# Designing an antibody against a Bacillales NUDIX protein

The target is a NUDIX domain-containing protein from Bacillales: MRDRAGVILVENNHVALIKRIRNDSVYYVFPGGGIDEGEDPKTAAKREAFEELGVTVNISECVSKVEFNGTQYFFLAEIFDGTFGTGQGEEYTGVNSDRGTYLPTWIDIENLSNLDVKPREVAIKVQSIFNNSTDYFFRE

The starting antibody Fv, with heavy (H:) and light (L:) chains each numbered sequentially: VH: EVQLVQSGAEVKKPGESLKISCKGSGYNFSIYFISWVRQMPGKGLEWMGFIYPSSSYTNYAPSFQGQVTISADKSISTAYLQWSSLKASDTAMYYCARTVLGWDGFRLDSWGQGTLVTVSS VL: DIQMTQSPSSLSASVGDRVTITCRASQSIYDELAWYQQKPGKAPKLLIYAASTLQSGVPSRFSGSGSGTDFTLTISSLQPEDFATYYCQQEYSSRLTFGQGTKVEIK

Co-folded model of the target and the binder:
């Protein structure tokens, strides 16, 4: 059982996800991966963002914690440096081409409920935090 | 040390515009929310809204939606509260506060010194 | 939006007294509640978050308890510097709300 760390990156009403296409399945995951022995969760989140997205991130606070085959920590973060989508992980080198596609992508936060995003509770949390519902906008 | 330093007191007339500021230092300004809180003379605290500077996401309390504009310039670590047309009822103390989001919710862990706004004919 | 109701609105107490202030939310907010102290002419100061977690630098005579809708701030032995107004705030919604405040005065 291995703990994991992921990042929640929000820009222009979009959140950064990894689109997975494998066989006939399409689903989305938050950028992240396993926490190495002796590594704290924030350090793992930063390392995995670089590996998967090609970016260096500033890590804020853990905004969600999910129990699934260990503990998964999800941190609010921002891109500090690098170019999104230039990750150098094994999945981008084509070593395991039969495992499907791993594609970093920006997803409109309002569209998260229409997509298979994992973990679902983290997607709901992101929507609840960054929801643009302004019920009073038209009352002027 | 986390510090929030607000712009100085203002004396205005009804109908005038105003923009007050809140400069953060001692932390990474862009990845923490900033709230604005109103306190009318002799009254309690009222959360007005917040901004997440990294994305410019804003949210407002219903009674302040459309009444004020919250903005930020992360290049100078500064948040703003702005009125296009002040009313006498806007006379109050206005605080900015760093707002931390954890899995246990939003909390205002560091506060500016306040900006007194007086609006009178 | 979530309404926060504090009780009492004011109280008088002596140094050394145990003081209890309550806060009620209009819906369950789990343990997502913060407490603030404000002295006249000063900005508020965070005391407690997540219902019971003491903010760094806050004296241990302050404690918080509760979950769901009913919450309590306790000062175990009131000190001269504790005469102030206290506010609760729900941390649960991205539209934050405060209670109306409780003024603690010297008897």
């Amino acid at each position: 059982m291995r703990d994991r760390a992921g990042v929640i990156l929000v820009e222009n009403n979009h959140v950064a996800l990894i689109k997975r296409i494998r066989n006939d399945s399409v689903y989305y995951v938050f950028p992240g991966g396993g926490i190495d022995e002796g590594e704290d969760p924030k350090t793992a989140a930063k390392r995995e963002a670089f590996e998967e997205l090609g970016v260096t991130v500033n890590i804020s606070e853990c905004v969600s914690k999910v129990e699934f085959n260990g503990t998964q920590y999800f941190f609010l973060a921002e891109i500090f440096d690098g170019t999104f989508g230039t990750g150098q992980g094994e999945e981008y080198t084509g070593v395991n081409s039969d495992r499907g596609t791993y594609l970093p992508t920006w997803i409109d936060i309002e569209n998260l409920s229409n997509l298979d995003v994992k973990p679902r509770e983290v997607a709901i949390k992101v929507q609840s935090i960054f929801n643009n519902s302004t019920d009073y906008f038209f009352r002027e | 040390e986390v510090q929030l330093v607000q712009s100085g007191a203002e004396v205005k007339k009804p109908g005038e515009s105003l923009k007050i500021s809140c400069k953060g230092s001692g932390y990474n300004f862009s990845i923490y929310f900033i709230s604005w809180v109103r306190q009318m003379p002799g009254k309690g605290l009222e959360w007005m809204g917040f901004i997440y500077p990294s994305s410019s996401y804003t949210n407002y309390a219903p009674s302040f939606q459309g009444q004020v504009t919250i903005s930020a310039d992360k290049s100078i670590s500064t948040a703003y509260l702005q009125w296009s047309s002040l009313k006498a009822s806007d006379t109050a103390m206005y605080y900015c506060a760093r707002t931390v989001l954890g899995w246990d919710g939003f909390r205002l862990d560091s506060w500016g010194q306040g900006t007194l706004v007086t609006v009178s004919s | 939006d979530i309404q926060m109701t504090q009780s009492p609105s004011s109280l008088s107490a002596s140094v050394g007294d145990r003081v209890t202030i309550t806060c009620r939310a209009s819906q369950s907010i789990y343990d997502e509640l913060a407490w603030y102290q404000q002295k006249p002419g000063k900005a508020p100061k965070l005391l407690i978050y997540a219902a019971s977690t003491l903010q760094s630098g806050v004296p241990s005579r302050f404690s918080g308890s509760g979950s769901g809708t009913d919450f309590t701030l306790t000062i175990s032995s009131l000190q001269p510097e504790d005469f102030a107004t206290y506010y609760c705030q729900q941390e649960y919604s991205s539209r934050l709300t405060f209670g109306q405040g409780t003024k603690v005065e010297i008897k």

All structures and outcomes here are computed predictions, not experimental measurements.

## The heavy chain around target Ile129 and Phe130

What does H:Y52Q/S55G/Y57L do? H:Tyr52 rests on target Leu76 and Phe130, H:Ser55 meets Val10, and H:Tyr57 covers Ile129 through Asn131, making backbone hydrogen bonds.

Result: The variant is a far poorer predicted binder, with no reliable placement. Losing two aromatic rings probably matters, though the mutations cannot be separated.

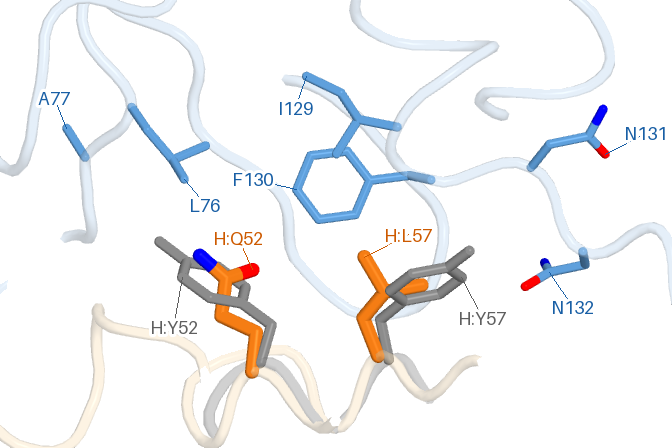
H:Y52Q and H:Y57L overlaid on the earlier pose near Leu76, Ile129 and Phe130, with old side chains gray, new ones orange and target residues blue. Each close-up shows one of several predicted models, with close polar atoms joined by dashes; the text follows the consensus of the predictions, so the two can differ.

H:Leu101 touches target Val63 and Ile129. How does its isomer fare in H:L101I?

Result: Predicted binding is essentially unchanged. Isoleucine reaches the same partners, suggesting that either hydrophobic shape fits.

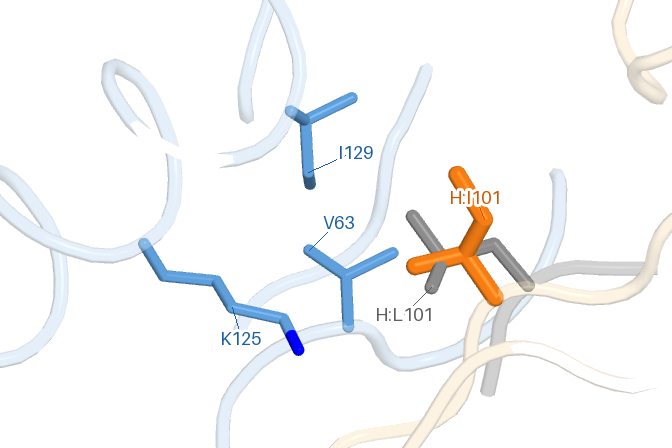
H:L101I beside target Val63, Lys125 and Ile129.

What about H:F33Y, which adds a hydroxyl to a ring lying against target Ile129 and Phe130?

Result: This is a much poorer predicted binder, and its pose is uncertain. The hydroxyl may be crowded, or buried without a hydrogen-bonding partner.

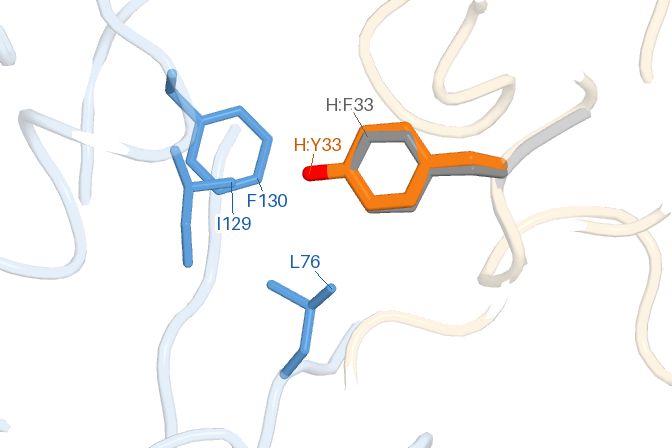
H:F33Y overlaid on the earlier pose near target Leu76, Ile129 and Phe130.

## The light chain and CDR-H1

L:Arg95 only grazes target Thr134 and Asp135. What follows from L:R95L?

Result: The variant is a comparable predicted binder. Leucine makes no lasting contact, and H:Tyr57 loses Asn131. The arginine apparently contributes little here.

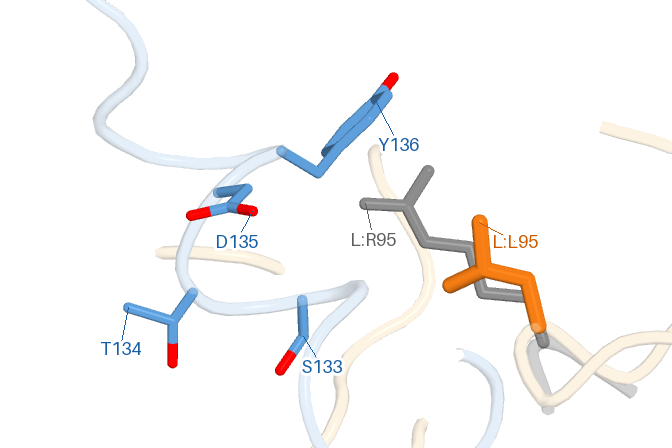
L:R95L near target Ser133 through Tyr136.

How does H:I31T/Y52P/S55Y fare? H:Ile31 nestles against target Asn58, Ile59, Ser60 and Glu78, its backbone bonding to Ser60. H:Tyr52 covers Leu76 and Phe130, and H:Ser55 touches Val10.

Result: A far poorer predicted binder emerges, without a dependable pose. Lost packing, a proline-strained loop or crowding at position 55 could each contribute.

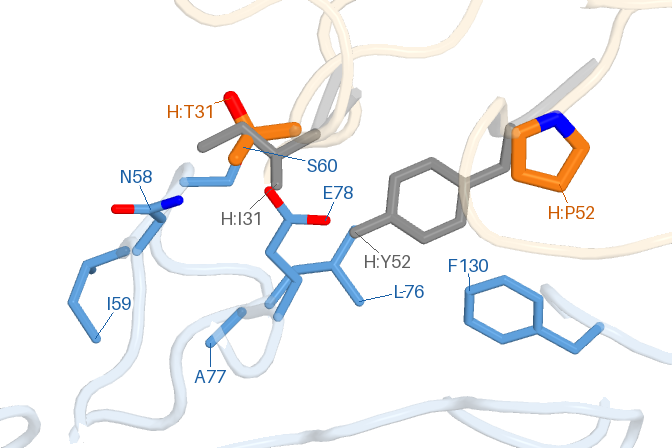
H:I31T and H:Y52P overlaid on the earlier pose near target Ser60, Leu76, Glu78 and Phe130.

L:Tyr30 has no persistent contact with the target. What does L:Y30K do?

Result: It gives a better predicted binder, which becomes the working design. Lysine makes no steady contact either, and H:Tyr57 loses Asn131, so the contacts do not explain the gain.

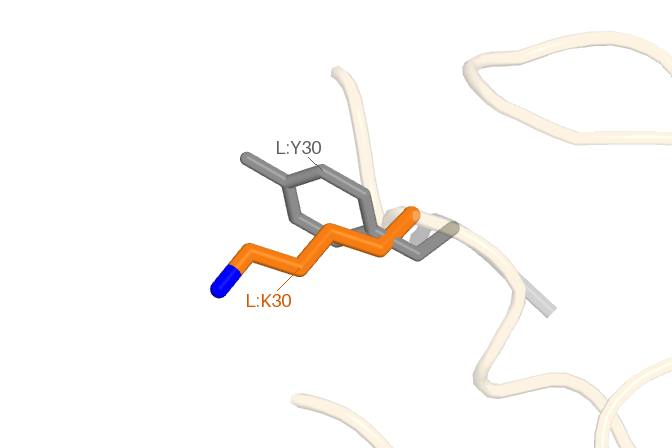
L:Y30K, with no target residue close enough to draw.

H:Ser30 hydrogen-bonds to target Glu78. What happens with the larger hydroxyl-bearing side chain of H:S30Y?

Result: The variant is a poorer predicted binder. Tyrosine merely leans on Glu78, and H:Ser54 loses its bond to that residue too. Short serines seem better placed to hold the carboxylate.

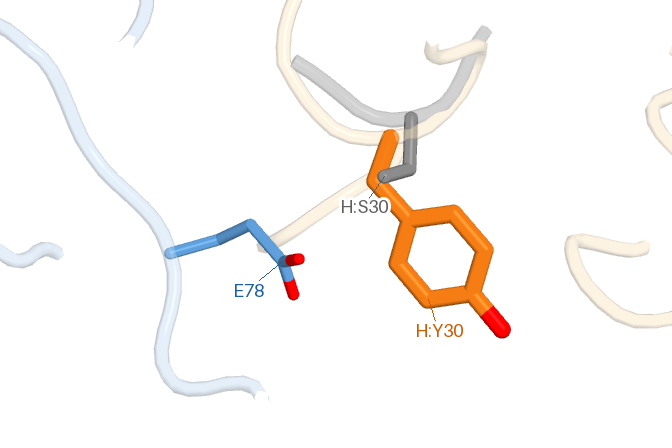
H:S30Y beside target Glu78.

## CDR-H3 and its neighbours

H:Trp103 lies against target Ser64 and Lys65, with a backbone-to-backbone hydrogen bond to Cys62. How does H:W103E compare?

Result: This better predicted binder becomes the working design. Glutamate keeps the Cys62 bond and forms a salt bridge with Lys65, while its backbone bonds to Lys125. Charge pairing plausibly helps.

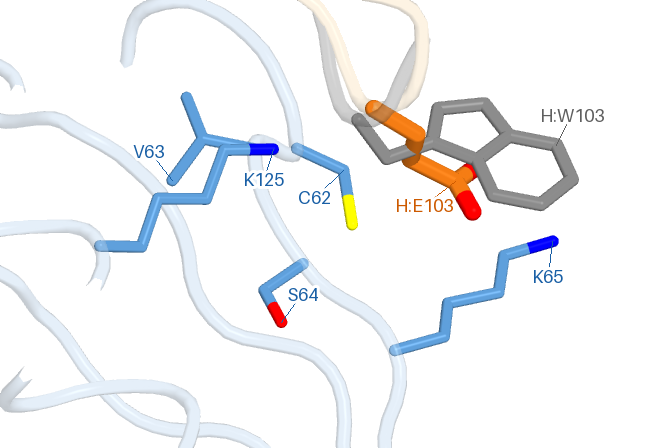
H:W103E beside target Cys62, Ser64, Lys65 and Lys125.

What comes of H:Y57D/T58S/V100A? H:Tyr57 stretches along target Ile129 to Asn132, whereas H:Thr58 just brushes Asn132 and H:Val100 brushes Glu61.

Result: The combination is a much poorer predicted binder. Aspartate retains only Phe130, and the other two positions remain marginal. The H:Tyr32–Glu61 and H:Glu103–Lys125 hydrogen bonds vanish, despite a new H:Arg107–Glu61 salt bridge. Lost aromatic coverage is one possible cause.

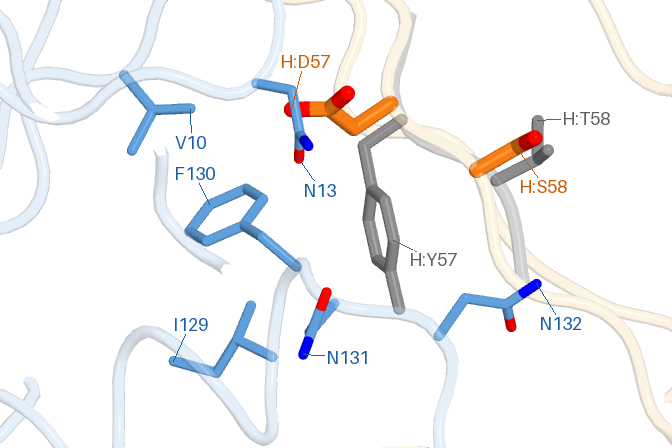
H:Y57D and H:T58S near target Ile129 through Asn132.

H:Leu101 still touches target Val63 and Ile129. What does H:L101I do in the current working design?

Result: Again it is neither a better nor a poorer predicted binder. Both contacts persist. H:Phe33 picks up Ile129 as H:Tyr57 releases it, and H:Glu103 loses Cys62.

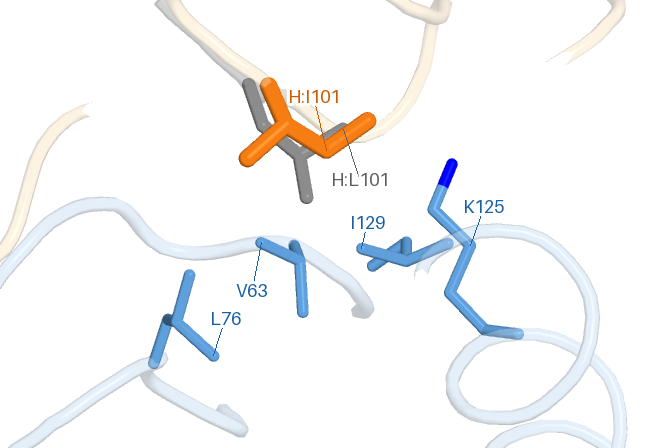
H:L101I among target Val63, Leu76, Lys125 and Ile129.

How does H:G102Y/E103Y with L:S94L fare? H:Gly102 skims target Cys62, Val63 and Lys125. H:Glu103 bonds to Cys62, Lys65 and Lys125, while L:Ser94 touches Ile129 and bonds to the Ser128 backbone.

Result: The variant is about as good a predicted binder, and the working design stays. H:Tyr102 meets Glu61, H:Tyr103 keeps the Cys62 bond and lies along Ser64 and Lys65, and L:Leu94 retains only Ile129. New packing may offset the lost polar interactions, so the salt bridge looks replaceable.

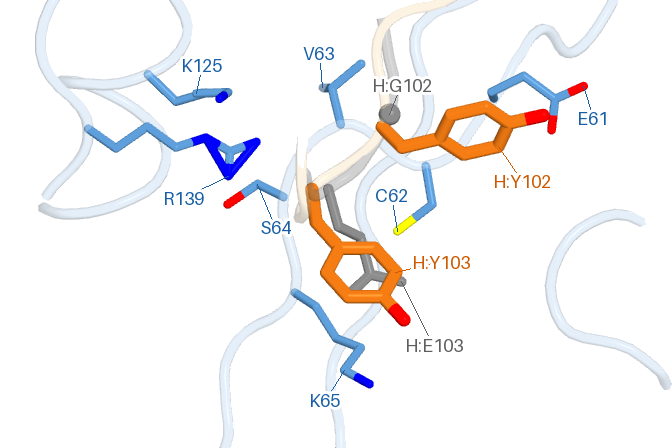
H:G102Y and H:E103Y near target Glu61 through Lys65.

What about H:G102E alone, replacing the glycine that skims target Cys62, Val63 and Lys125?

Result: It yields a poorer predicted binder. The new carboxylate sits against Glu61. Since tyrosine was tolerated in the preceding combination, repulsion is a likelier cause than size.

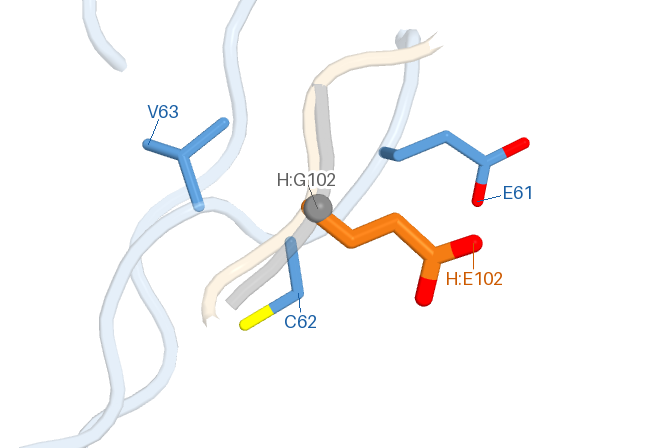
H:G102E beside target Glu61, Cys62 and Val63.

## Along the target strand from Asn58 to Val63

H:Ile31 fits against target Asn58, Ile59, Ser60 and Glu78. What does the aromatic substitution H:I31F bring?

Result: The variant is a far poorer predicted binder that cannot be placed with confidence. The ring may be the wrong shape for this spot.

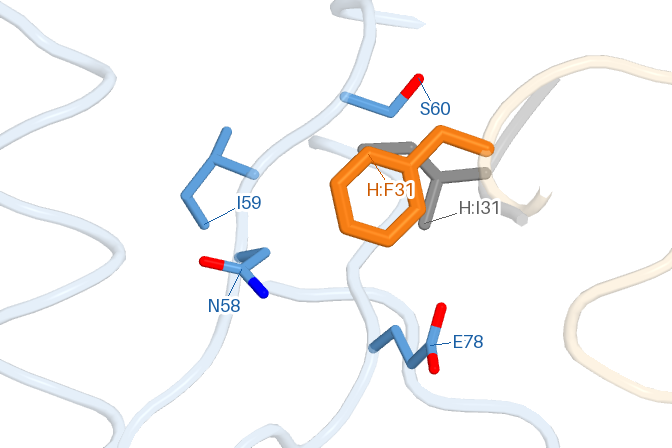
H:I31F near target Asn58, Ile59, Ser60 and Glu78.

H:Val100 makes only glancing contact with target Glu61. What does one extra carbon do in H:V100L?

Result: It makes a much poorer predicted binder. Leucine's contact is equally faint, but the H:Tyr32–Glu61 and H:Glu103–Lys125 bonds disappear, as in the alanine-containing variant. Valine may position the surrounding loops.

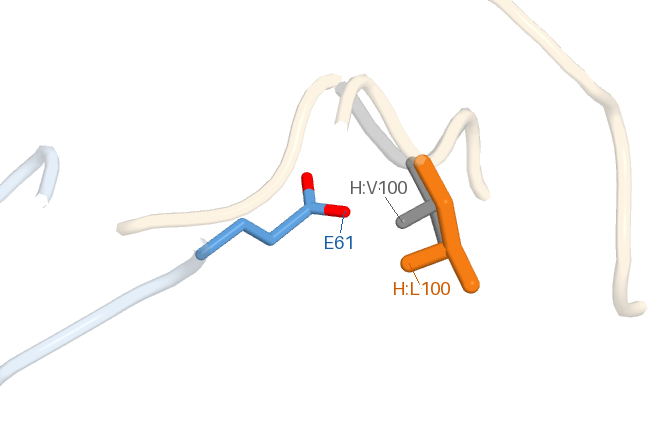
H:V100L beside target Glu61.

What follows from H:I31P/S54I with L:R95Y? H:Ile31 lies along target Asn58 to Ser60 and against Glu78, H:Ser54 hydrogen-bonds to Glu78, and L:Arg95 has no stable partner.

Result: This is a far poorer predicted binder. Proline keeps the Ser60 backbone bond but leaves Asn58 and Ile59, and H:Tyr32 shifts from Glu61 to Ser60. H:Ile54 cannot hydrogen-bond to Glu78, while L:Tyr95 reaches Asn132. Disruption around both glutamates may explain the decline.

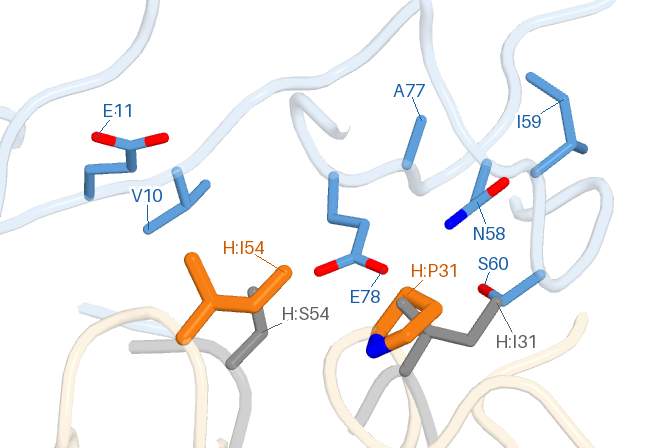
H:I31P and H:S54I near target Asn58, Ser60, Ala77 and Glu78.

How does H:L101I/G102S with L:E91Q compare? H:Leu101 touches target Val63 and Ile129, H:Gly102 skims Cys62, Val63 and Lys125, and L:Glu91 makes no sustained contact.

Result: The variant is a better predicted binder and becomes the working design. The three positions keep their previous contacts, or lack of them, while H:Phe33 gains Ile129 and H:Tyr57 loses it. This does not clearly explain the gain. H:L101I alone was neutral, which points to the other mutations or the combination.

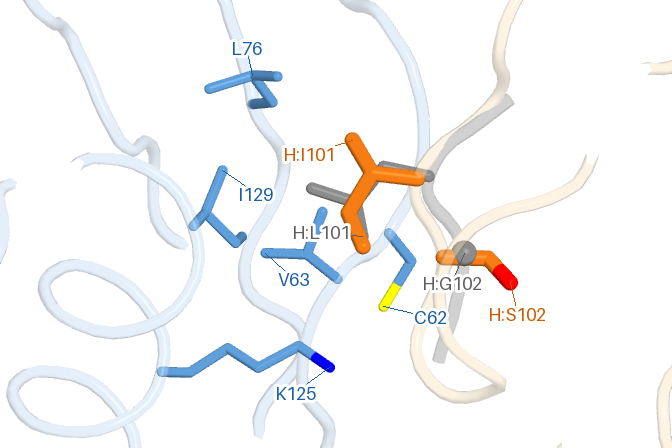
H:L101I and H:G102S near target Cys62, Val63, Lys125 and Ile129.

## The whole interface

The best design carries H:L101I/G102S/W103E and L:Y30K/E91Q. It is a far better predicted binder than the start, with a confidently modelled interface: VH: EVQLVQSGAEVKKPGESLKISCKGSGYNFSIYFISWVRQMPGKGLEWMGFIYPSSSYTNYAPSFQGQVTISADKSISTAYLQWSSLKASDTAMYYCARTVISEDGFRLDSWGQGTLVTVSS VL: DIQMTQSPSSLSASVGDRVTITCRASQSIKDELAWYQQKPGKAPKLLIYAASTLQSGVPSRFSGSGSGTDFTLTISSLQPEDFATYYCQQQYSSRLTFGQGTKVEIK

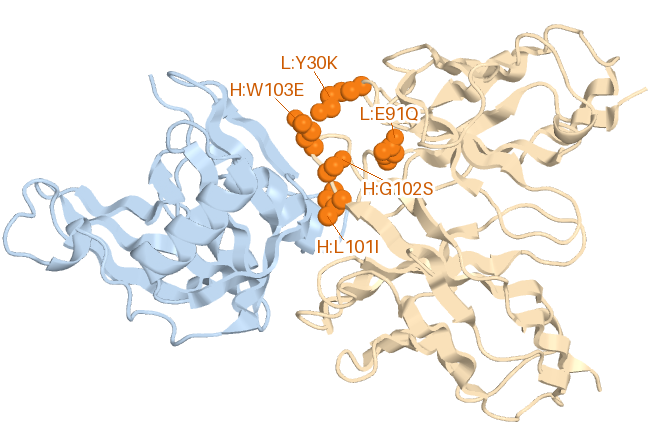
The final complex, with the target pale blue, the binder pale orange and changed side chains as orange spheres.

The predictions favor hydrophobic coverage of target Val63, Leu76, Ile129 and Phe130. Aromatic H:Phe33, H:Tyr52, H:Tyr57 and H:Phe106 supply it, together with leucine or isoleucine at H:101. Of these rings, only H:Phe33 was changed alone, and even an added hydroxyl was disfavored.

Along the neighbouring strands, they favor short hydrogen-bond donors at H:30 and H:54 for Glu78, H:Ile31 against Ser60, and H:Tyr32 bonded to Glu61 with H:Val100 alongside. At H:103, glutamate suits Lys65, though tyrosine is tolerated in combination. L:Lys30 is also preferred, for reasons the contacts leave open.

They argue against aromatic rings at H:30 or H:31, resizing H:Val100, and placing a negative charge at H:102 beside target Glu61.